# Side-chain changes in a minibinder against a MerR-type protein

Target, an HTH merR-type domain-containing protein from Lactobacillales: MYKIQQFSKLTGLSIPTLRYYENLGILKPARSKNNYREFTDSDLNWMMFILRLKQTGMPLENICRYSFLREQGDQTIEERIKLLDEQERLLNKEFLKLQKQLEFLKEKKETYNDMLAKRDNRIN

Starting minibinder, 83 residues: GREELIRRLASLQAQRAQTLEDIVPAKALVAELEDKVENASDDDFDRYESMAIAAMAEHDRLTDLARQLKDAIDDTEEAIENS

The site spanned three patches of the target: S14 to N23, including P16, R19 and Y20; K54 to L60, largely a loop; and a helical stretch carrying L90, K93, E94, K97 and K100. The binder laid helix 2 across all three, while helix 1 reached the first. All structures and outcomes here are computed predictions, untested by experiment.

## 1. A57D

Binder A57, on helix 2, rested against target Y20. The A57D form was predicted to perform worse than the start, which remained the working design. It could not be placed reliably on the target, perhaps because a carboxylate is poorly accommodated against that ring.

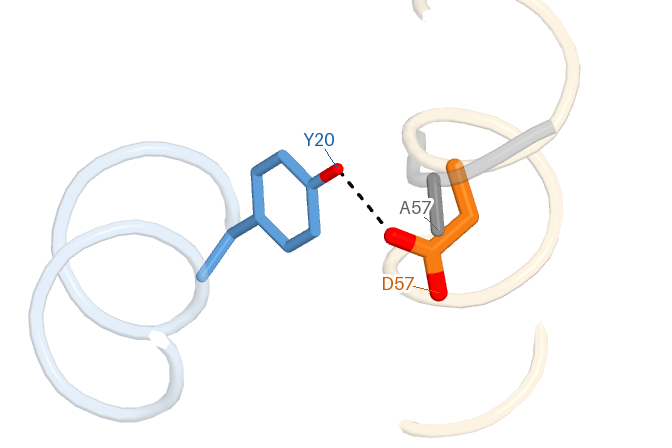
A57D beside target Y20, with the old side chain gray, the new one orange and target residues blue. Here and below, any dashes link polar atoms that lie close in one sampled model; the description keeps to bonds found in a majority of the models.

## 2. R67N

Binder R67 lay against G57 in the target's loop. Calculations indicated that R67N disfavored complex formation, and it was dropped. No dependable binding mode emerged, leaving the cause unclear.

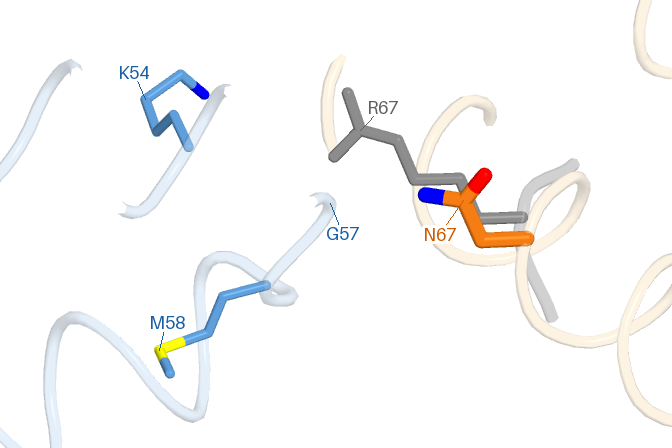
R67N near target K54, G57 and M58.

## 3. D60W

Binder D60 hydrogen-bonded to target Y20, touched L60 and formed a salt bridge with K54. For D60W, predicted affinity was lower than the working design's. Its placement was uncertain; tryptophan probably cost the charge pair and crowded the site.

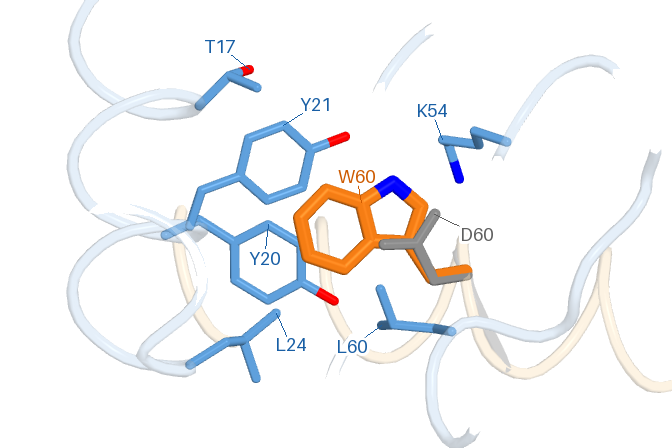
D60W, laid onto the earlier design's pose, among target Y20, K54 and L60.

## 4. D71W and D74N

Binder D71 grazed target L90, while D74 paired with target K97 but sat near the like-charged E94. This form was predicted to perform better and became the working design. W71 settled against L90 and N74 against K97, though binder A57 lost contact with target Y20. Covering the leucine and easing charge repulsion could both have helped.

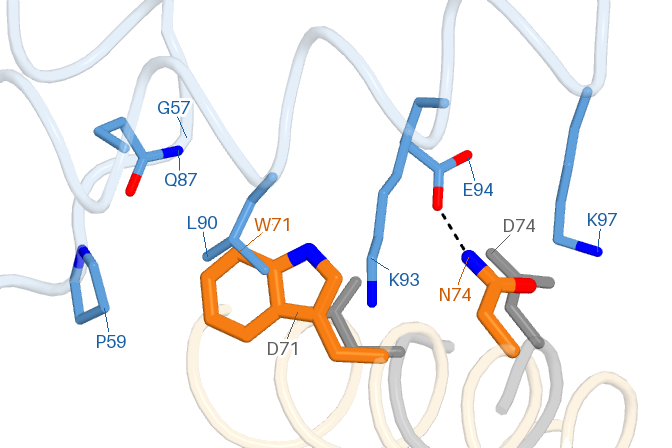
D71W and D74N with target L90, K93, E94 and K97.

## 5. I53F

Binder I53, on helix 2, leaned on target Y20. Calculations indicated that I53F favored complex formation, and it was carried forward. Phenylalanine reached target R19, Y20 and N23. Its broad ring probably covered this surface well enough to outweigh the packing lost by binder E49 and D60.

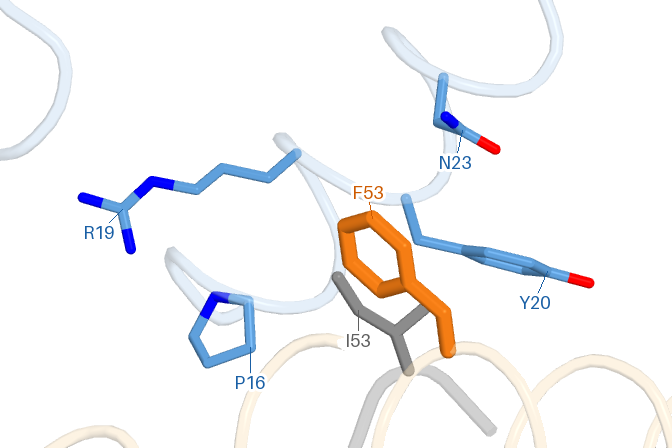
I53F with target P16, R19, Y20 and N23.

## 6. F53Q

Binder F53 now spanned target R19, Y20 and N23. With F53Q, modelled affinity was lower. Glutamine kept the Y20 contact and hydrogen-bonded to target N23 and the P16 backbone. Such bonds replace ones made with water, so they may not have repaid the loss of the ring.

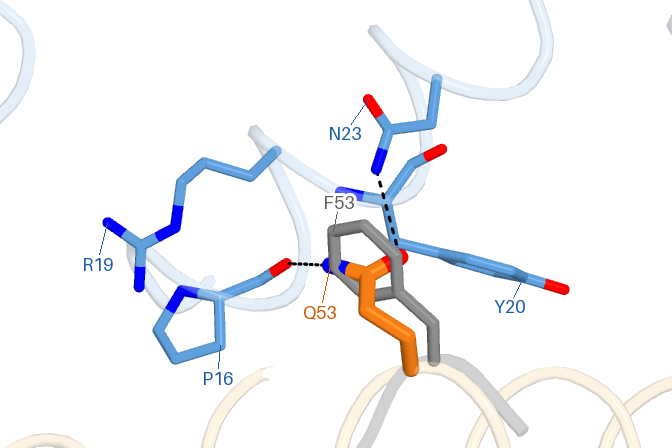
F53Q beside target P16, R19, Y20 and N23.

## 7. R67N

Binder R67, still against target G57, was changed to asparagine with F53, W71 and N74 now present. This form was predicted to outperform the working design and replaced it. N67 only brushed G57, while binder K70 gained packing against target E94, possibly the source of the benefit. The same change had hurt the starting design, so its effect apparently depended on the surrounding interface.

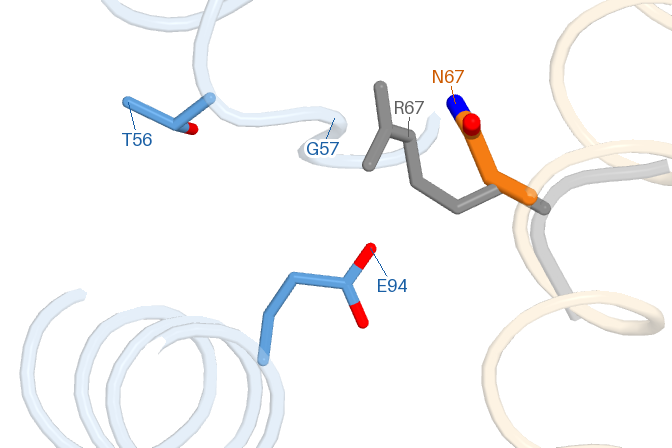
R67N with target T56, G57 and E94.

## 8. F53S

Serine replaced the binder ring that covered target R19, Y20 and N23. In the calculations, F53S disfavored complex formation. S53 scarcely reached Y20, and gains elsewhere, including a salt bridge from binder E78 to target K93, apparently could not make up for the uncovered surface.

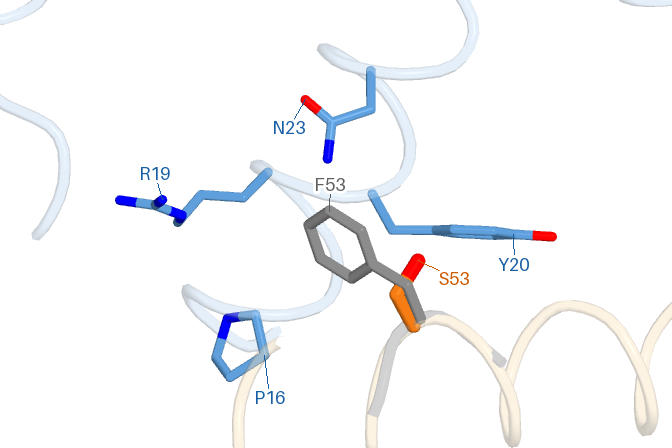
F53S near target P16, R19, Y20 and N23.

## 9. D64Y

Binder D64 sat against target P59 and hydrogen-bonded to the L60 backbone. Predicted affinity for D64Y was far lower. Tyrosine retained the proline contact but lost the hydrogen bond, suggesting that a short acceptor aimed at the backbone anchored this region.

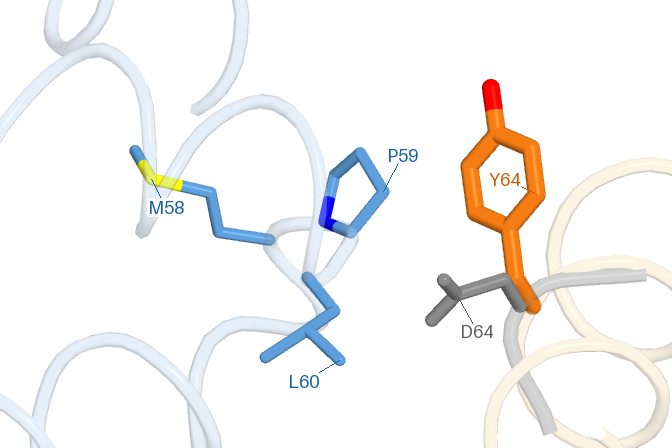
D64Y with target M58, P59 and L60.

## 10. M56W and N74H

Binder M56 nestled among target P16, T17 and Y20, and N74 hydrogen-bonded to target K97. The doubly changed form was predicted to perform far worse. No trustworthy arrangement of the complex was found. Tryptophan may have been too bulky for the methionine's niche, but the two effects could not be separated.

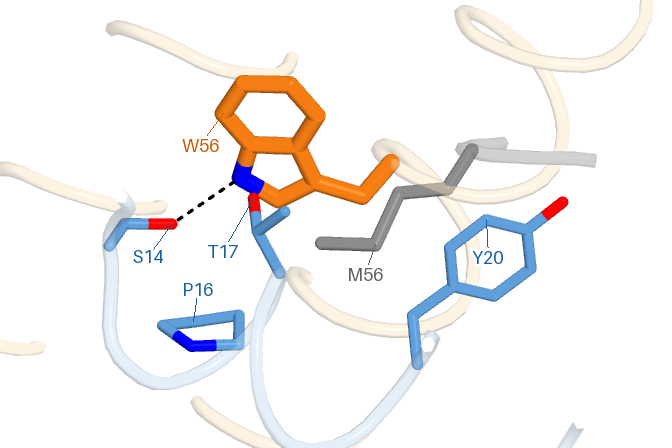
M56W among target S14, P16, T17 and Y20.

## 11. F53H and N74H

Histidines replaced binder F53, over target R19, Y20 and N23, and binder N74, bonded to target K97. Calculations indicated that the pair disfavored complex formation. H53 still touched R19 and Y20 and hydrogen-bonded to N23 and the P16 backbone; H74 kept the K97 bond and added packing against K97 and E94. These contacts did not explain the decline.

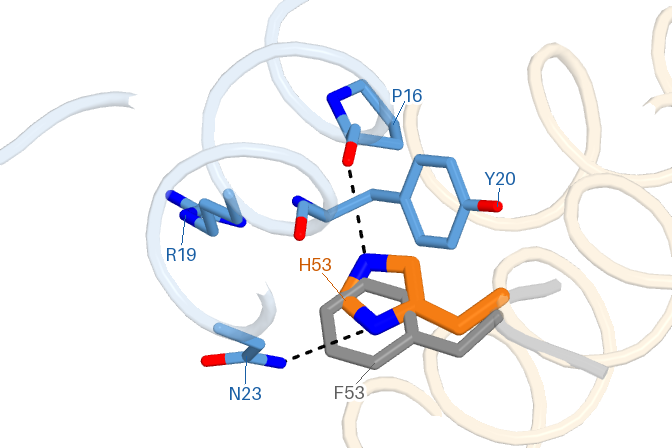
F53H with target P16, R19, Y20 and N23.

## 12. E34W and E77N

Binder E34, on helix 1, hydrogen-bonded to target S14 and T17 and touched P16; binder E77 paired with target K97. This variant's computed affinity was far lower. W34 lay against target P16 and R19 without those hydrogen bonds, N77 made no lasting contact, and binder V37, F45 and M56 lost packing. Either set of lost polar interactions could have mattered.

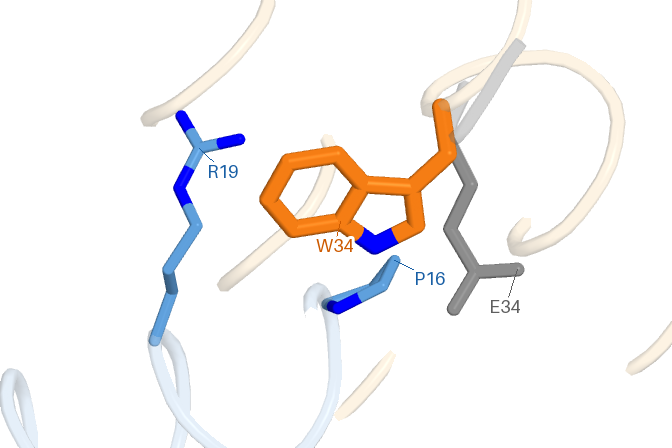
E34W near target P16 and R19, with the old binder laid onto the new pose.

## 13. N67R and K70Y

Binder N67 skimmed target G57, and K70 lay along target E94, forming a salt bridge. The form with both changes was predicted to fare worse. R67 hydrogen-bonded to the G57 backbone and Y70 to E94, but the charge pair was gone, as was one between binder E81 and target K100. Those losses may have contributed, although arginine alone had already ranked below asparagine in this background.

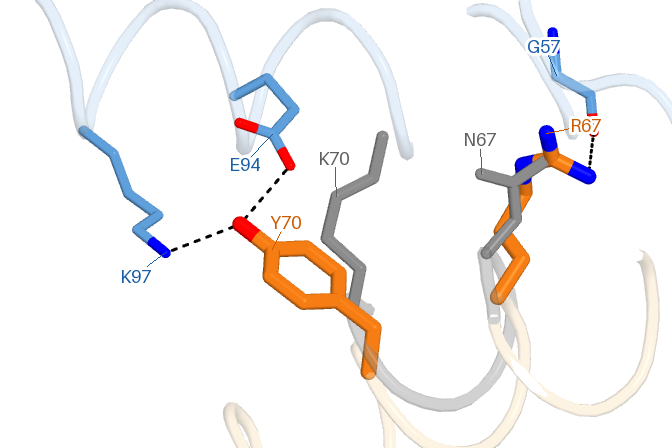
K70Y and N67R with target G57, E94 and K97.

## 14. F53I and E81L

Binder F53 covered target R19, Y20 and N23, while E81 paired with target K100. By calculation, F53I with E81L disfavored complex formation. I53 did not reach N23, and L81 found no stable partner. This agreed with variant 5, leaving the separate cost of E81L unknown.

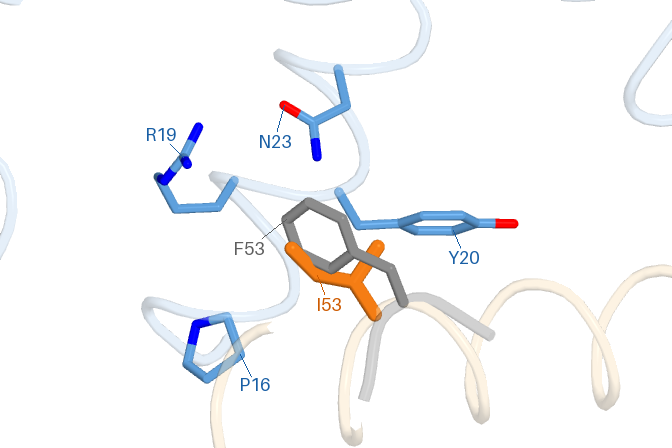
F53I beside target P16, R19, Y20 and N23.

## 15. E34Y and M56F

Binder E34 bonded to target S14 and T17, and M56 contacted target P16, T17 and Y20. With both made aromatic, predicted affinity was far lower. Y34 kept both hydrogen bonds, but F56 missed P16. Binder V37 also left that proline as binder E49 and A52 moved onto it, suggesting that the added bulk shifted how the helices sat.

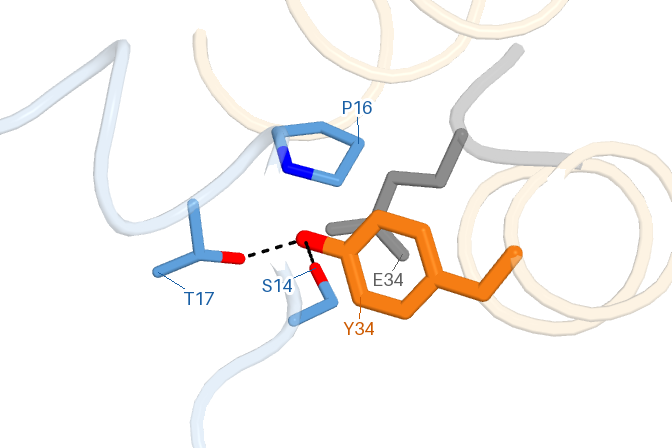
E34Y with target S14, P16 and T17.

## 16. W71D

Binder W71 lay across target L90 and E94. The W71D form was predicted to perform worse. Aspartate touched only L90, and binder K70 lost its salt bridge to E94. Since N74 stayed, this isolated a contribution from tryptophan, probably through broader packing and the absence of a negative charge near E94.

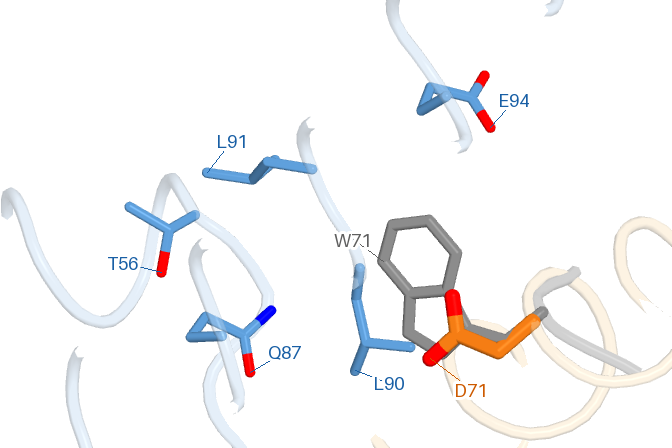
W71D near target Q87, L90, L91 and E94.

## 17. N67A

Binder N67 made only glancing contact with target G57. Calculations indicated that N67A strongly disfavored complex formation. Alanine touched G57 just as lightly, so the contacts offered no explanation for so large a drop.

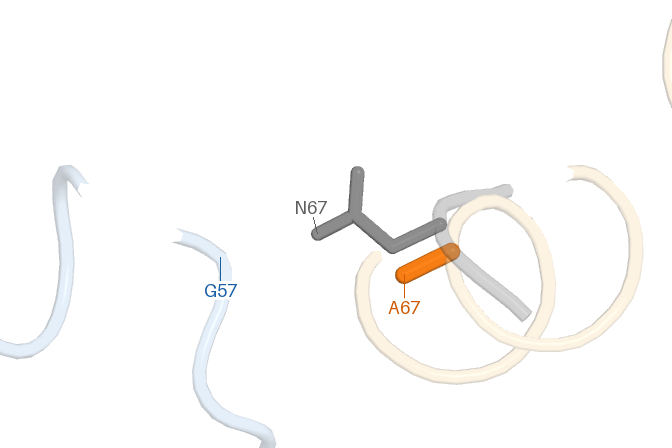
N67A beside target G57.

## 18. N67L

Leucine, similar in size but nonpolar, replaced binder N67 at the edge of target G57. Expected affinity for N67L was far lower. L67 pressed against target G57 and P59, and some contacts formed elsewhere, but binder D60 lost its salt bridge to target K54 and W71 left target E94. Closer packing on the loop may have disturbed the neighboring anchors.

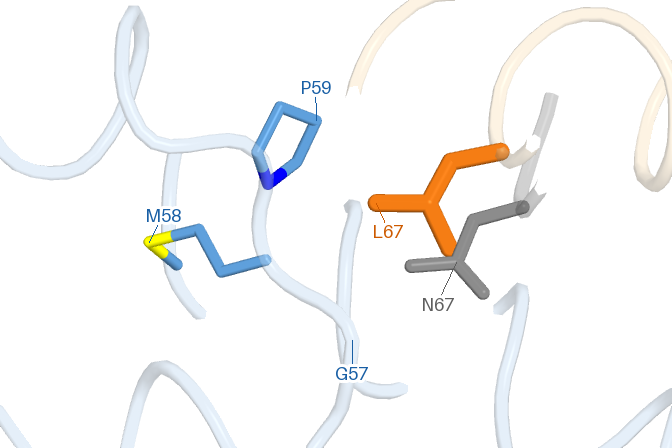
N67L with target G57, M58 and P59.

## The resulting design

The best design was variant 7, carrying I53F, R67N, D71W and D74N: GREELIRRLASLQAQRAQTLEDIVPAKALVAELEDKVENASDDDFDRYESMAFAAMAEHDRLTDLANQLKWAINDTEEAIENS

It was predicted to be far better than the start, and its interface was modelled with confidence.

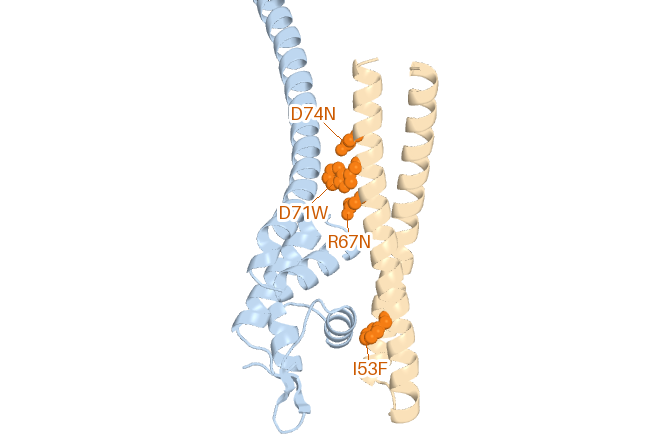
The final complex, with the target pale blue, the binder pale orange and side chains that differ from the start as orange spheres.

## What this target wants from a binder

At the first patch, the predictions favored phenylalanine at binder position 53, spread over target R19, Y20 and N23, with flexible M56 against target P16, T17 and Y20. Binder E34 bonded to target S14 and T17, V37 met target P16, and F45 and E49 engaged target R19.

Around the loop, they favored short acidic side chains: binder D60 for target K54 and Y20, and D64 for the target's L60 backbone. Asparagine was preferred at binder position 67, but only once the other three changes were present.

Along the target's charged helix, they favored binder W71 over target L90 and E94, alongside neutral N74, whose own contribution was never isolated. Complementary charges completed this edge, with binder K70, D75, E77 and E81 meeting target E94, K93, K97 and K100, respectively.

The predictions argued against aspartate at binder position 57, large aromatics at 60 or 64, smaller or polar residues at 53, and alanine or leucine at 67. Aromatics at 34 and 56 also looked risky, though they appeared only in paired changes. Extra contacts alone were a poor guide, especially when they came at the expense of an existing salt bridge or hydrogen bond.